Client: How does a binder grip an exposed stretch of β-sheet, where glycines and small side chains offer little to hold and charged residues line the rim? My target is heat shock protein HslJ from Sinobacterium, and I have a 67-residue minibinder.

Target: MKKILLAALIASTAACSQLNGVTDMMSSDSLVGKWDISSINNEAVNEDSKAYIEFGKDGKVHGNSSCNNFTGGFDIAKMGLDFGPIAGTRKLCDNAANLQETKLLQALPKVSDYGIEDGGLVLKDAEGNTLVKAQRQ

Starting binder: EEYYEVPEGLKEEVLDLIRQFFKQFGDDIDDDDDDGYYYFWLYYNNKLYYFAVPPDDFSKILFKKVQ

The two are predicted to dock like this:
């Protein structure tokens, strides 16, 4: 009389519960966005620094050194990160801000790679040395 | 300090960067007072350049070579 119990076990297999590995392809653009710079060449930025770098979906980059604004292009298609030409203004700020700007301008041209972990961005040279660290805004 | 004309072949790229800068930062460009020029740095091809832009004629961009 209880033949029905056997059919219920087979029908309850949730074969549709297995999706292909869910990769959030929309998050693959993790570089895009605004990043507050926290260190340059492993030296902390000035205490009142507002330095940032923002990567756009259009391949344009812009930011501020804590003194002057800058803009340019970037490319990640060749694996890693390469900045194109970058330009900015040359106003004078206080000595600490001017020194920080100089350090950033010397670091950015050396960038050839990046990494992102736990909302932290690391810009690296070709040898894997850290040039810039930043936090997602 | 001595300025040079923009190297040929770089001029259009410099103009594009200036347009991009003004589009992004328009009102945040410091007007440097007594001669009316806007002063820029440019990093290009592993070299740092300085240039000045007259406010009324971008075709007269002047480059200063930095060693």
């Amino acid at each position: 009389m209880k033949k029905i119990l056997l059919a219920a076990l087979i029908a309850s297999t949730a074969a549709c519960s297995q999706l292909n590995g869910v990769t959030d392809m929309m998050s693959s653009d993790s570089l895009v966005g605004k990043w507050d710079i926290s260190s340059i060449n492993n030296e902390a930025v000035n205490e009142d620094s507002k330095a940032y770098i923002e990567f756009g979906k259009d391949g344009k980059v812009h930011g501020n050194s804590s003194c002057n604004n800058f803009t340019g292009g970037f490319d990640i298609a060749k694996m890693g990160l390469d900045f194109g030409p970058i330009a900015g203004t040359r106003k004078l700020c206080d000595n600490a801000a001017n020194l920080q700007e100089t350090k950033l301008l010397q670091a950015l041209p050396k960038v050839s790679d990046y990494g992102i972990e736990d909302g932290g961005l690391v810009l690296k040279d070709a040898e894997g040395n850290t040039l810039v660290k930043a936090q997602r805004q | 300090e001595e300025y040079y004309e923009v190297p040929e072949g770089l001029k259009e790229e410099v103009l594009d960067l200036i347009r991009q800068f003004f589009k992004q930062f328009g009102d945040d460009i410091d007007d440097d007072d007594d001669d009316g020029y806007y002063y820029f740095w440019l990093y290009y091809n592993n070299k740092l350049y300085y240039f000045a832009v007259p406010p009324d004629d971008f075709s007269k961009i002047l480059f200063k070579k930095v060693q």

Consultant: The binder lays a helix across the target's T71, P85 and A87, and pairs its first strand with the target's I86 and G88. Every structure and binding effect here is computed, not measured in a laboratory.

Client: The first mutant is W41T. The binder's W41, in that strand, touches the target's F70, I86, A87, G88, R90 and L105 and hydrogen-bonds to the G88 and T89 backbone.

Consultant: Predicted affinity increases, and this becomes the template, the design that later replacements build on. T41 gives up the broad contact, keeps the G88 backbone pairing and hydrogen-bonds to R90. Threonine suits strands, and its smaller size may let the helix settle, since the binder's L17 now reaches the target's T71 and G72.

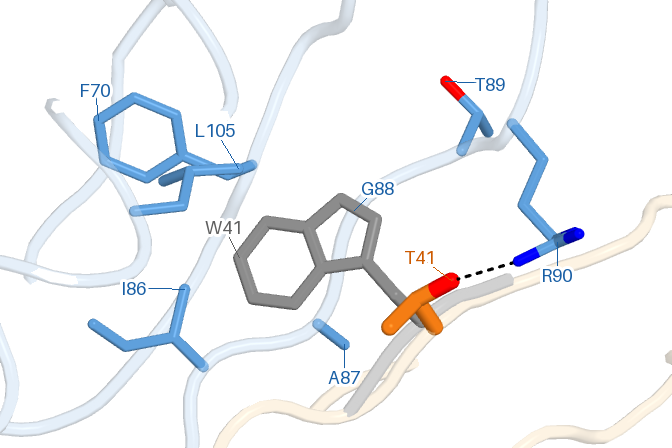
W41T near the target's F70, G88, R90 and L105, with the old side chain gray, the new one orange and target residues blue. In every panel, a dashed line is a polar contact in that particular model; the text follows the consensus of the predictions, so the two can differ.

Client: What about F21L? In the binder's helix, F21 rests against the target's N69, F70, T71 and T89.

Consultant: Predicted affinity is essentially unchanged, so the template stays. L21 trades N69 and T89 for A87 and G88, apparently an even exchange.

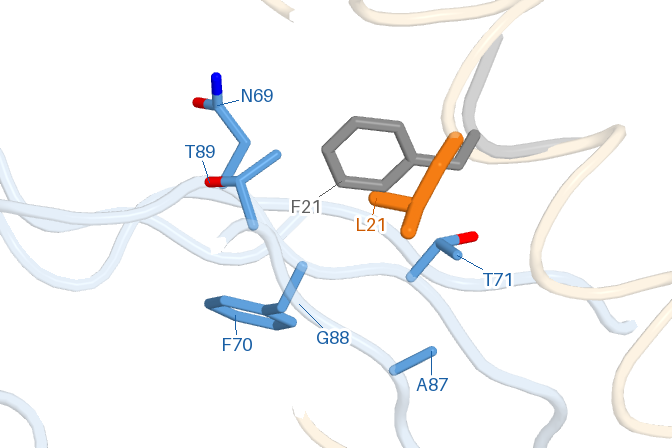
F21L beside the target's F70, T71, A87 and G88.

Client: Next come Y3W, L17M and D32R. The binder's loop residues Y3 and D32 hydrogen-bond to the target's R90 and K91, respectively. L17 covers G72, P85 and A87, with a backbone hydrogen bond to T71.

Consultant: The calculation strongly disfavors this mutant. W3 and R32 make no lasting contact, and M17 retains only P85. Arginine may also be repelled by K91, but the replacements cannot be judged separately.

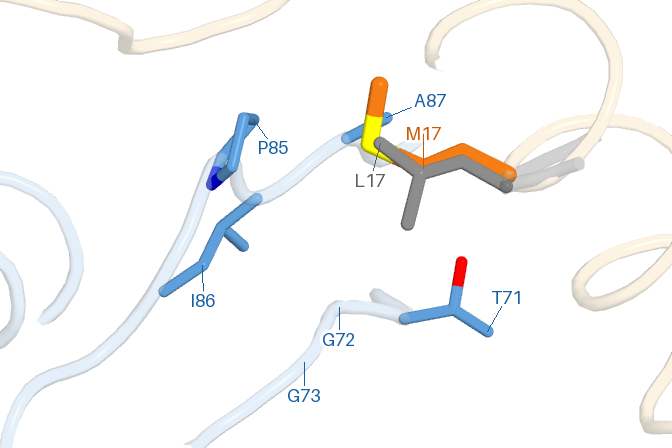
L17M near the target's T71, G72, P85 and A87.

Client: Suppose F21L is paired with F51L. F21 has the same partners as before, and F51, in the binder's second strand, just grazes the target's A87.

Consultant: The pair is predicted to stabilize the complex and enters the template. L21 meets F70, T71, A87 and G88, L51 has no persistent target contact, and the binder's T41 gains a further hydrogen bond to G88. Since F21L alone is neutral, F51L or the combination matters, perhaps through repacking within the binder.

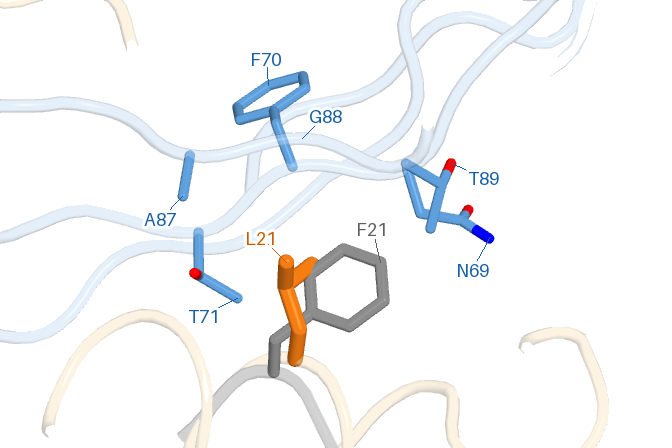
F21L among the target's F70, T71, A87 and G88.

Client: And D16E, L17V and L21T? The binder's D16 forms a salt bridge with the target's K60, while both leucines lie across the sheet around A87.

Consultant: Predicted affinity decreases. E16 keeps the bridge, but V17 loses T71 and G72, and T21 offers only a hydrogen bond to T71. Shorter side chains probably cover this shallow surface less well.

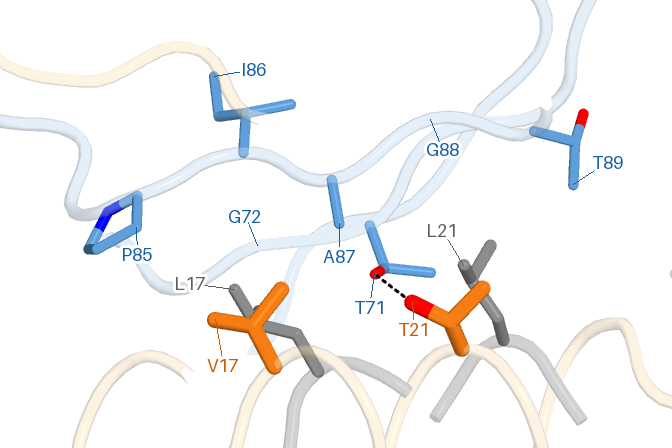
L17V and L21T over the target's T71, P85 and A87.

Client: Take L21A, L42T and Y44F. L21 spans the target's F70, T71, A87 and G88. In the binder's strand, L42 brushes P85 through A87, and Y44 leans on P85.

Consultant: That is computed to be highly unfavorable. F44 holds P85 and T42 remains peripheral, but A21 hardly reaches the target. A gap under the helix is a plausible cause, though the other replacements may contribute.

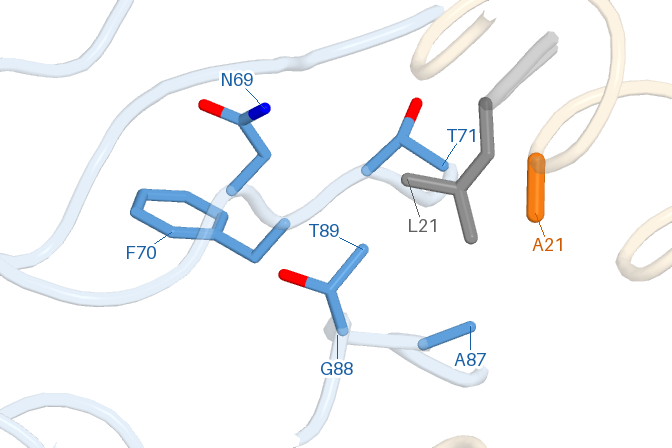
L21A facing the target's F70, T71, A87 and G88.

Client: How about I29E with T41D? The binder's I29, in a loop, skims the target's T89. T41 bonds to G88 and lies against R90.

Consultant: They are predicted to destabilize the complex. D41 forms a salt bridge with R90 but keeps only the backbone pairing to G88, and E29 finds no stable partner. Aspartate's poor fit to strands may outweigh the charge pairing.

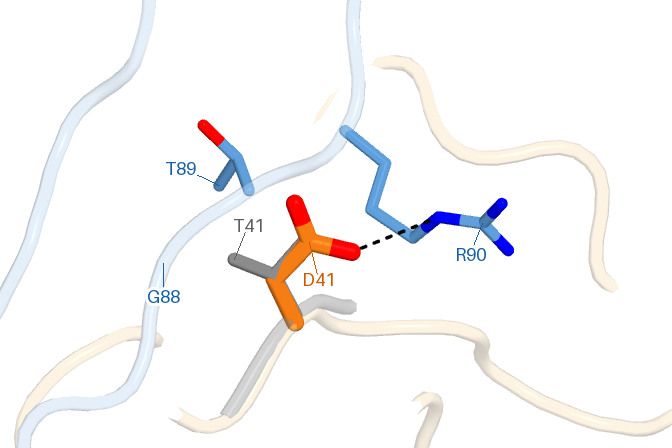
T41D next to the target's G88, T89 and R90.

Client: Now L17F, L21F and T41W, which put rings where the binder meets the target's T71, A87 and G88.

Consultant: Predicted affinity decreases sharply. W41 recovers its wide footprint, yet both phenylalanines lose A87, and F17 loses the T71 hydrogen bond. The rings may crowd one another, so more contact need not mean a better fit.

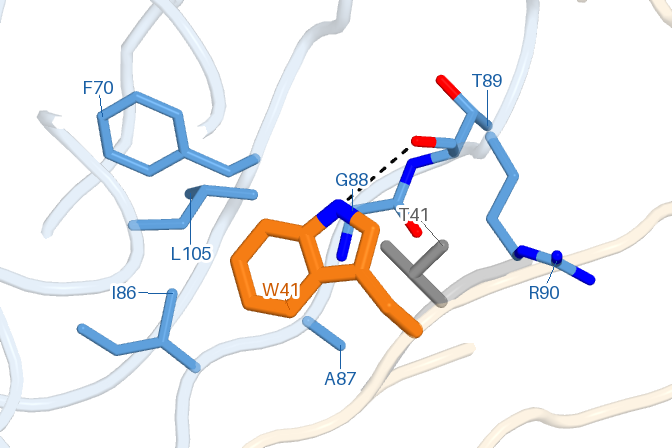
T41W against the target's F70, G88, R90 and L105.

Client: What of L17W and T41H? L17 sits over the target's T71, G72, P85 and A87, and T41 adjoins G88 and R90.

Consultant: This pair is heavily disfavored by the calculation. W17 keeps just G72 and P85, while H41 pairs with G88 without threonine's additional hydrogen bond. Bulk at one or both positions seems costly.

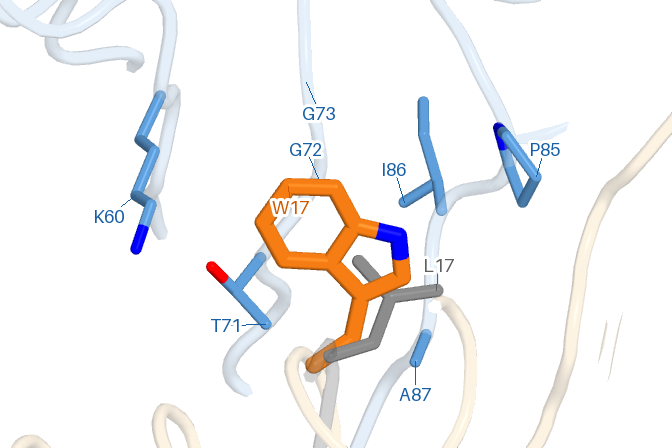
L17W above the target's G72, P85 and A87.

Client: Y44L alone? The binder's Y44 contacts only the target's P85.

Consultant: The calculation shows no real difference, and the template stands. L44 also meets P85, so the ring appears dispensable.

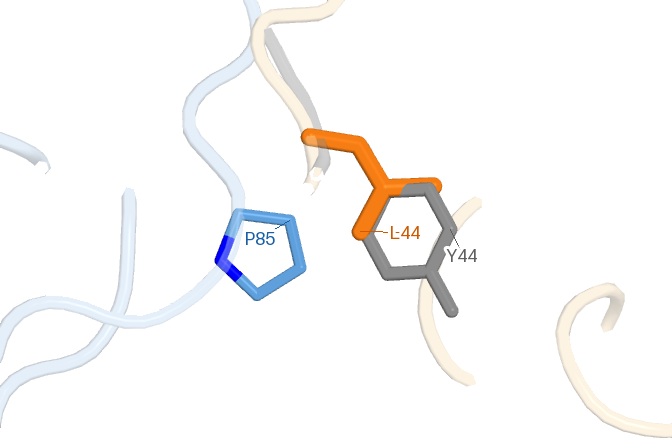
Y44L beside the target's P85.

Client: And L21Y, replacing the leucine that covers the target's F70, T71, A87 and G88?

Consultant: It is computed to be unfavorable. Y21 shifts toward N69 and hydrogen-bonds to T89, leaving F70, A87 and G88, and the binder's T41 loses a bond to G88. Phenylalanine is tolerated here in an earlier template, so the hydroxyl may be the difficulty.

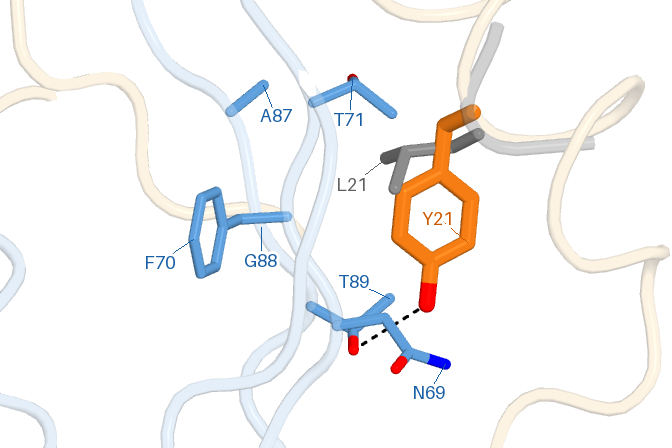
L21Y near the target's N69, T71 and T89.

Client: Consider I18E, Q24E and N46G. The binder's Q24 rests on the target's H62, while I18 and N46 only graze A87 and P109, respectively.

Consultant: Together they are predicted to destabilize the complex severely. E24 largely lets go of H62, E18 has no consistent contact, and G46 stays marginal. Charging position 18 might also disturb the binder's own packing.

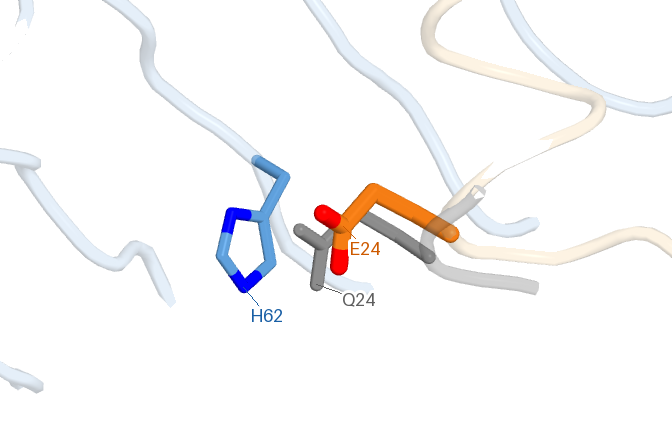
Q24E opposite the target's H62.

Client: Then E13I, Q24I and Y39N? In the helix, E13 touches the target's P85 and Q24 touches H62. Y39, in the strand, is at the fringe of R90.

Consultant: The calculation favors this mutant, which becomes the template. The replacements keep the same partners, while the binder's L17 gains I86 and L42 settles onto A87. Isoleucines may suit the proline and histidine rings better than polar side chains, though none of the replacements is isolated. The binder's K64 also comes near R90, a possible repulsion.

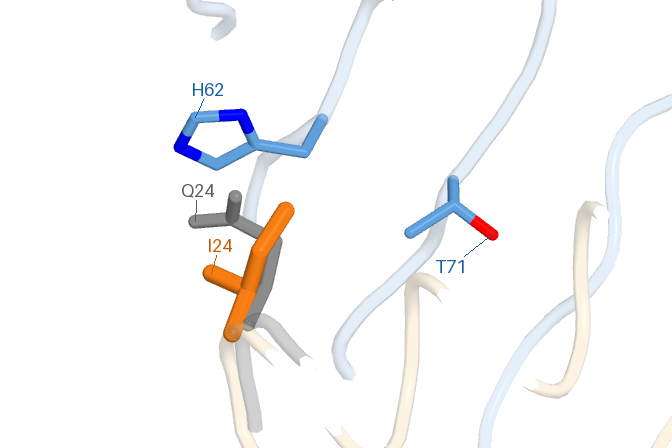
Q24I near the target's H62 and T71.

Client: What does Y44D do where the tyrosine meets the target's P85?

Consultant: Predicted affinity holds about level, so Y44 stays. D44 still touches P85, suggesting that this position is exposed enough to accept a charge.

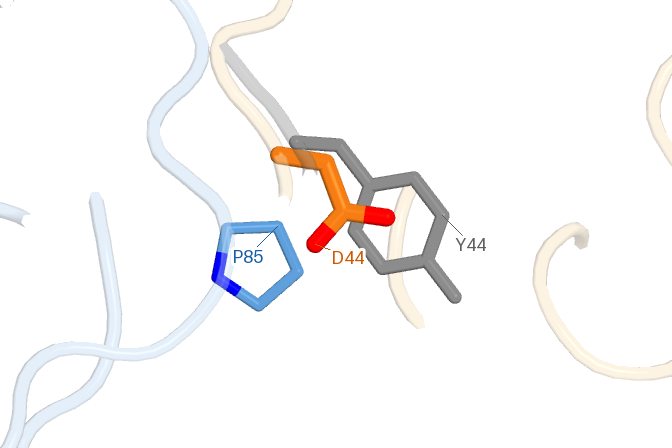
Y44D alongside the target's P85.

Client: Next are D16P, I29D and D34E. The binder's D16 pairs with the target's K60, I29 brushes T89, and D34 has no regular partner.

Consultant: Predicted affinity decreases. P16 loses the salt bridge, D29 merely grazes K91, and E34 remains unengaged. Proline could distort the helix, consistent with the binder's L17 losing T71 and I86.

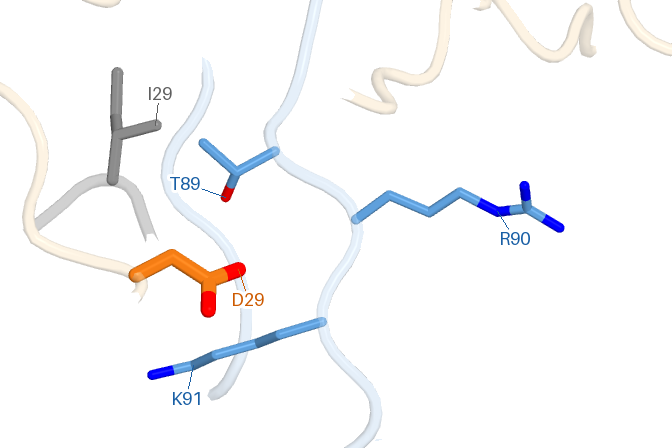
I29D near the target's T89, R90 and K91.

Client: How do Q20D, Y44D and Y50D fare? The binder's Q20 lies against the target's K60 and T71, Y44 against P85, and Y50 against R90.

Consultant: The set is computed to be unfavorable, despite new salt bridges from D20 to K60 and D50 to R90. The binder's T41 loses a bond to G88. Y44D alone is neutral, so suspicion falls on the other aspartates, whose bridges may not repay the cost of shedding water.

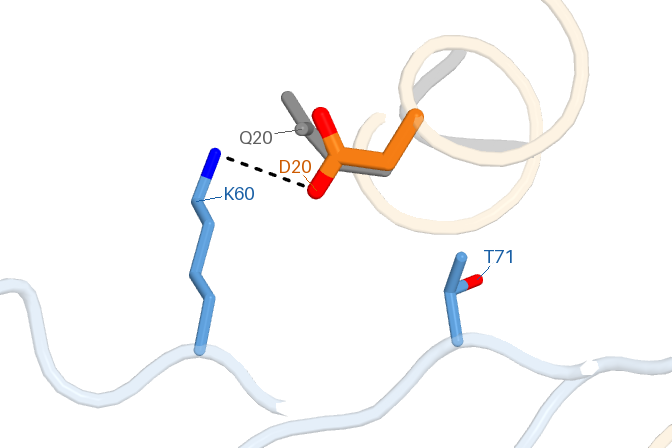
Q20D by the target's K60 and T71.

Client: And E2I, I29D and Y50D? The binder's E2 makes no sustained contact, I29 skims the target's T89, and Y50 lies along R90.

Consultant: A large decrease in affinity is predicted. I2 and D29 engage nothing steadily. D50 bridges to R90, but the binder's T41 loses R90 and a bond to G88. The tyrosine may help position that arginine, although Y50D never appears alone.

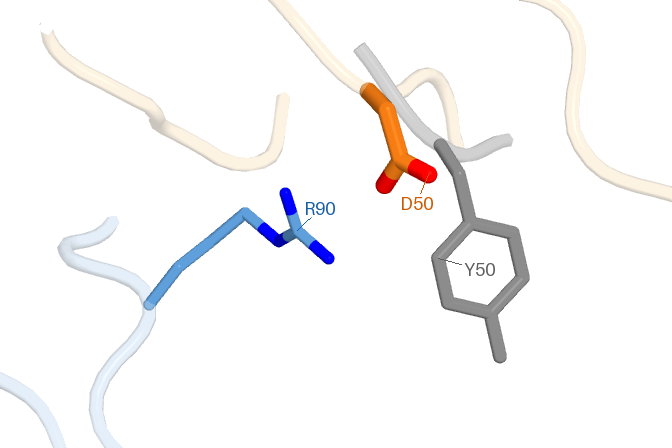
Y50D facing the target's R90.

Client: Which design comes out best overall?

Consultant: The template carrying E13I, F21L, Q24I, Y39N, W41T and F51L. Its predicted affinity is far above the starting binder's, and its interface is modelled with confidence.

Final binder: EEYYEVPEGLKEIVLDLIRQLFKIFGDDIDDDDDDGYYNFTLYYNNKLYYLAVPPDDFSKILFKKVQ

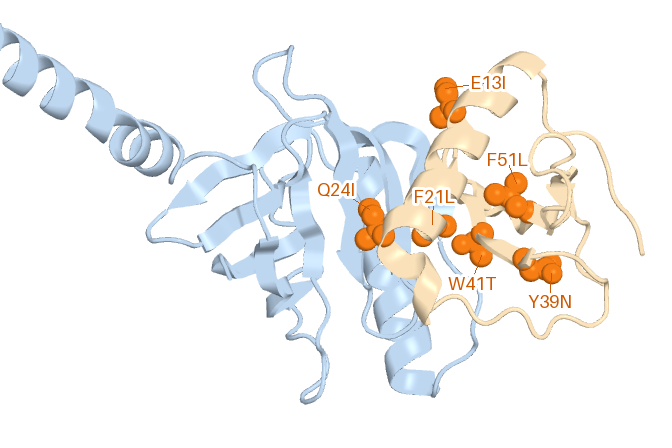
The final complex, with the target pale blue, the binder pale orange and side chains that differ from the start as orange spheres.

Client: So what does this target want from a binder?

Consultant: The predictions favor a strand paired with the target's I86 and G88 through binder positions 43 and 41, with compact threonine at 41. In the helix, they favor leucines at 17 and 21 covering the sheet around A87, flanked by isoleucines at 13 and 24 against P85 and H62. The best design also retains D16 opposite K60 and Y50 along R90, while position 44 accepts varied side chains.

They disfavor tyrosine at 21 and, in combined mutants, rings at 17 and 41, small residues at 21, proline in the helix and added aspartates facing K60 or R90. Close nonpolar fit and backbone pairing appear to count for more than extra bulk or new salt bridges.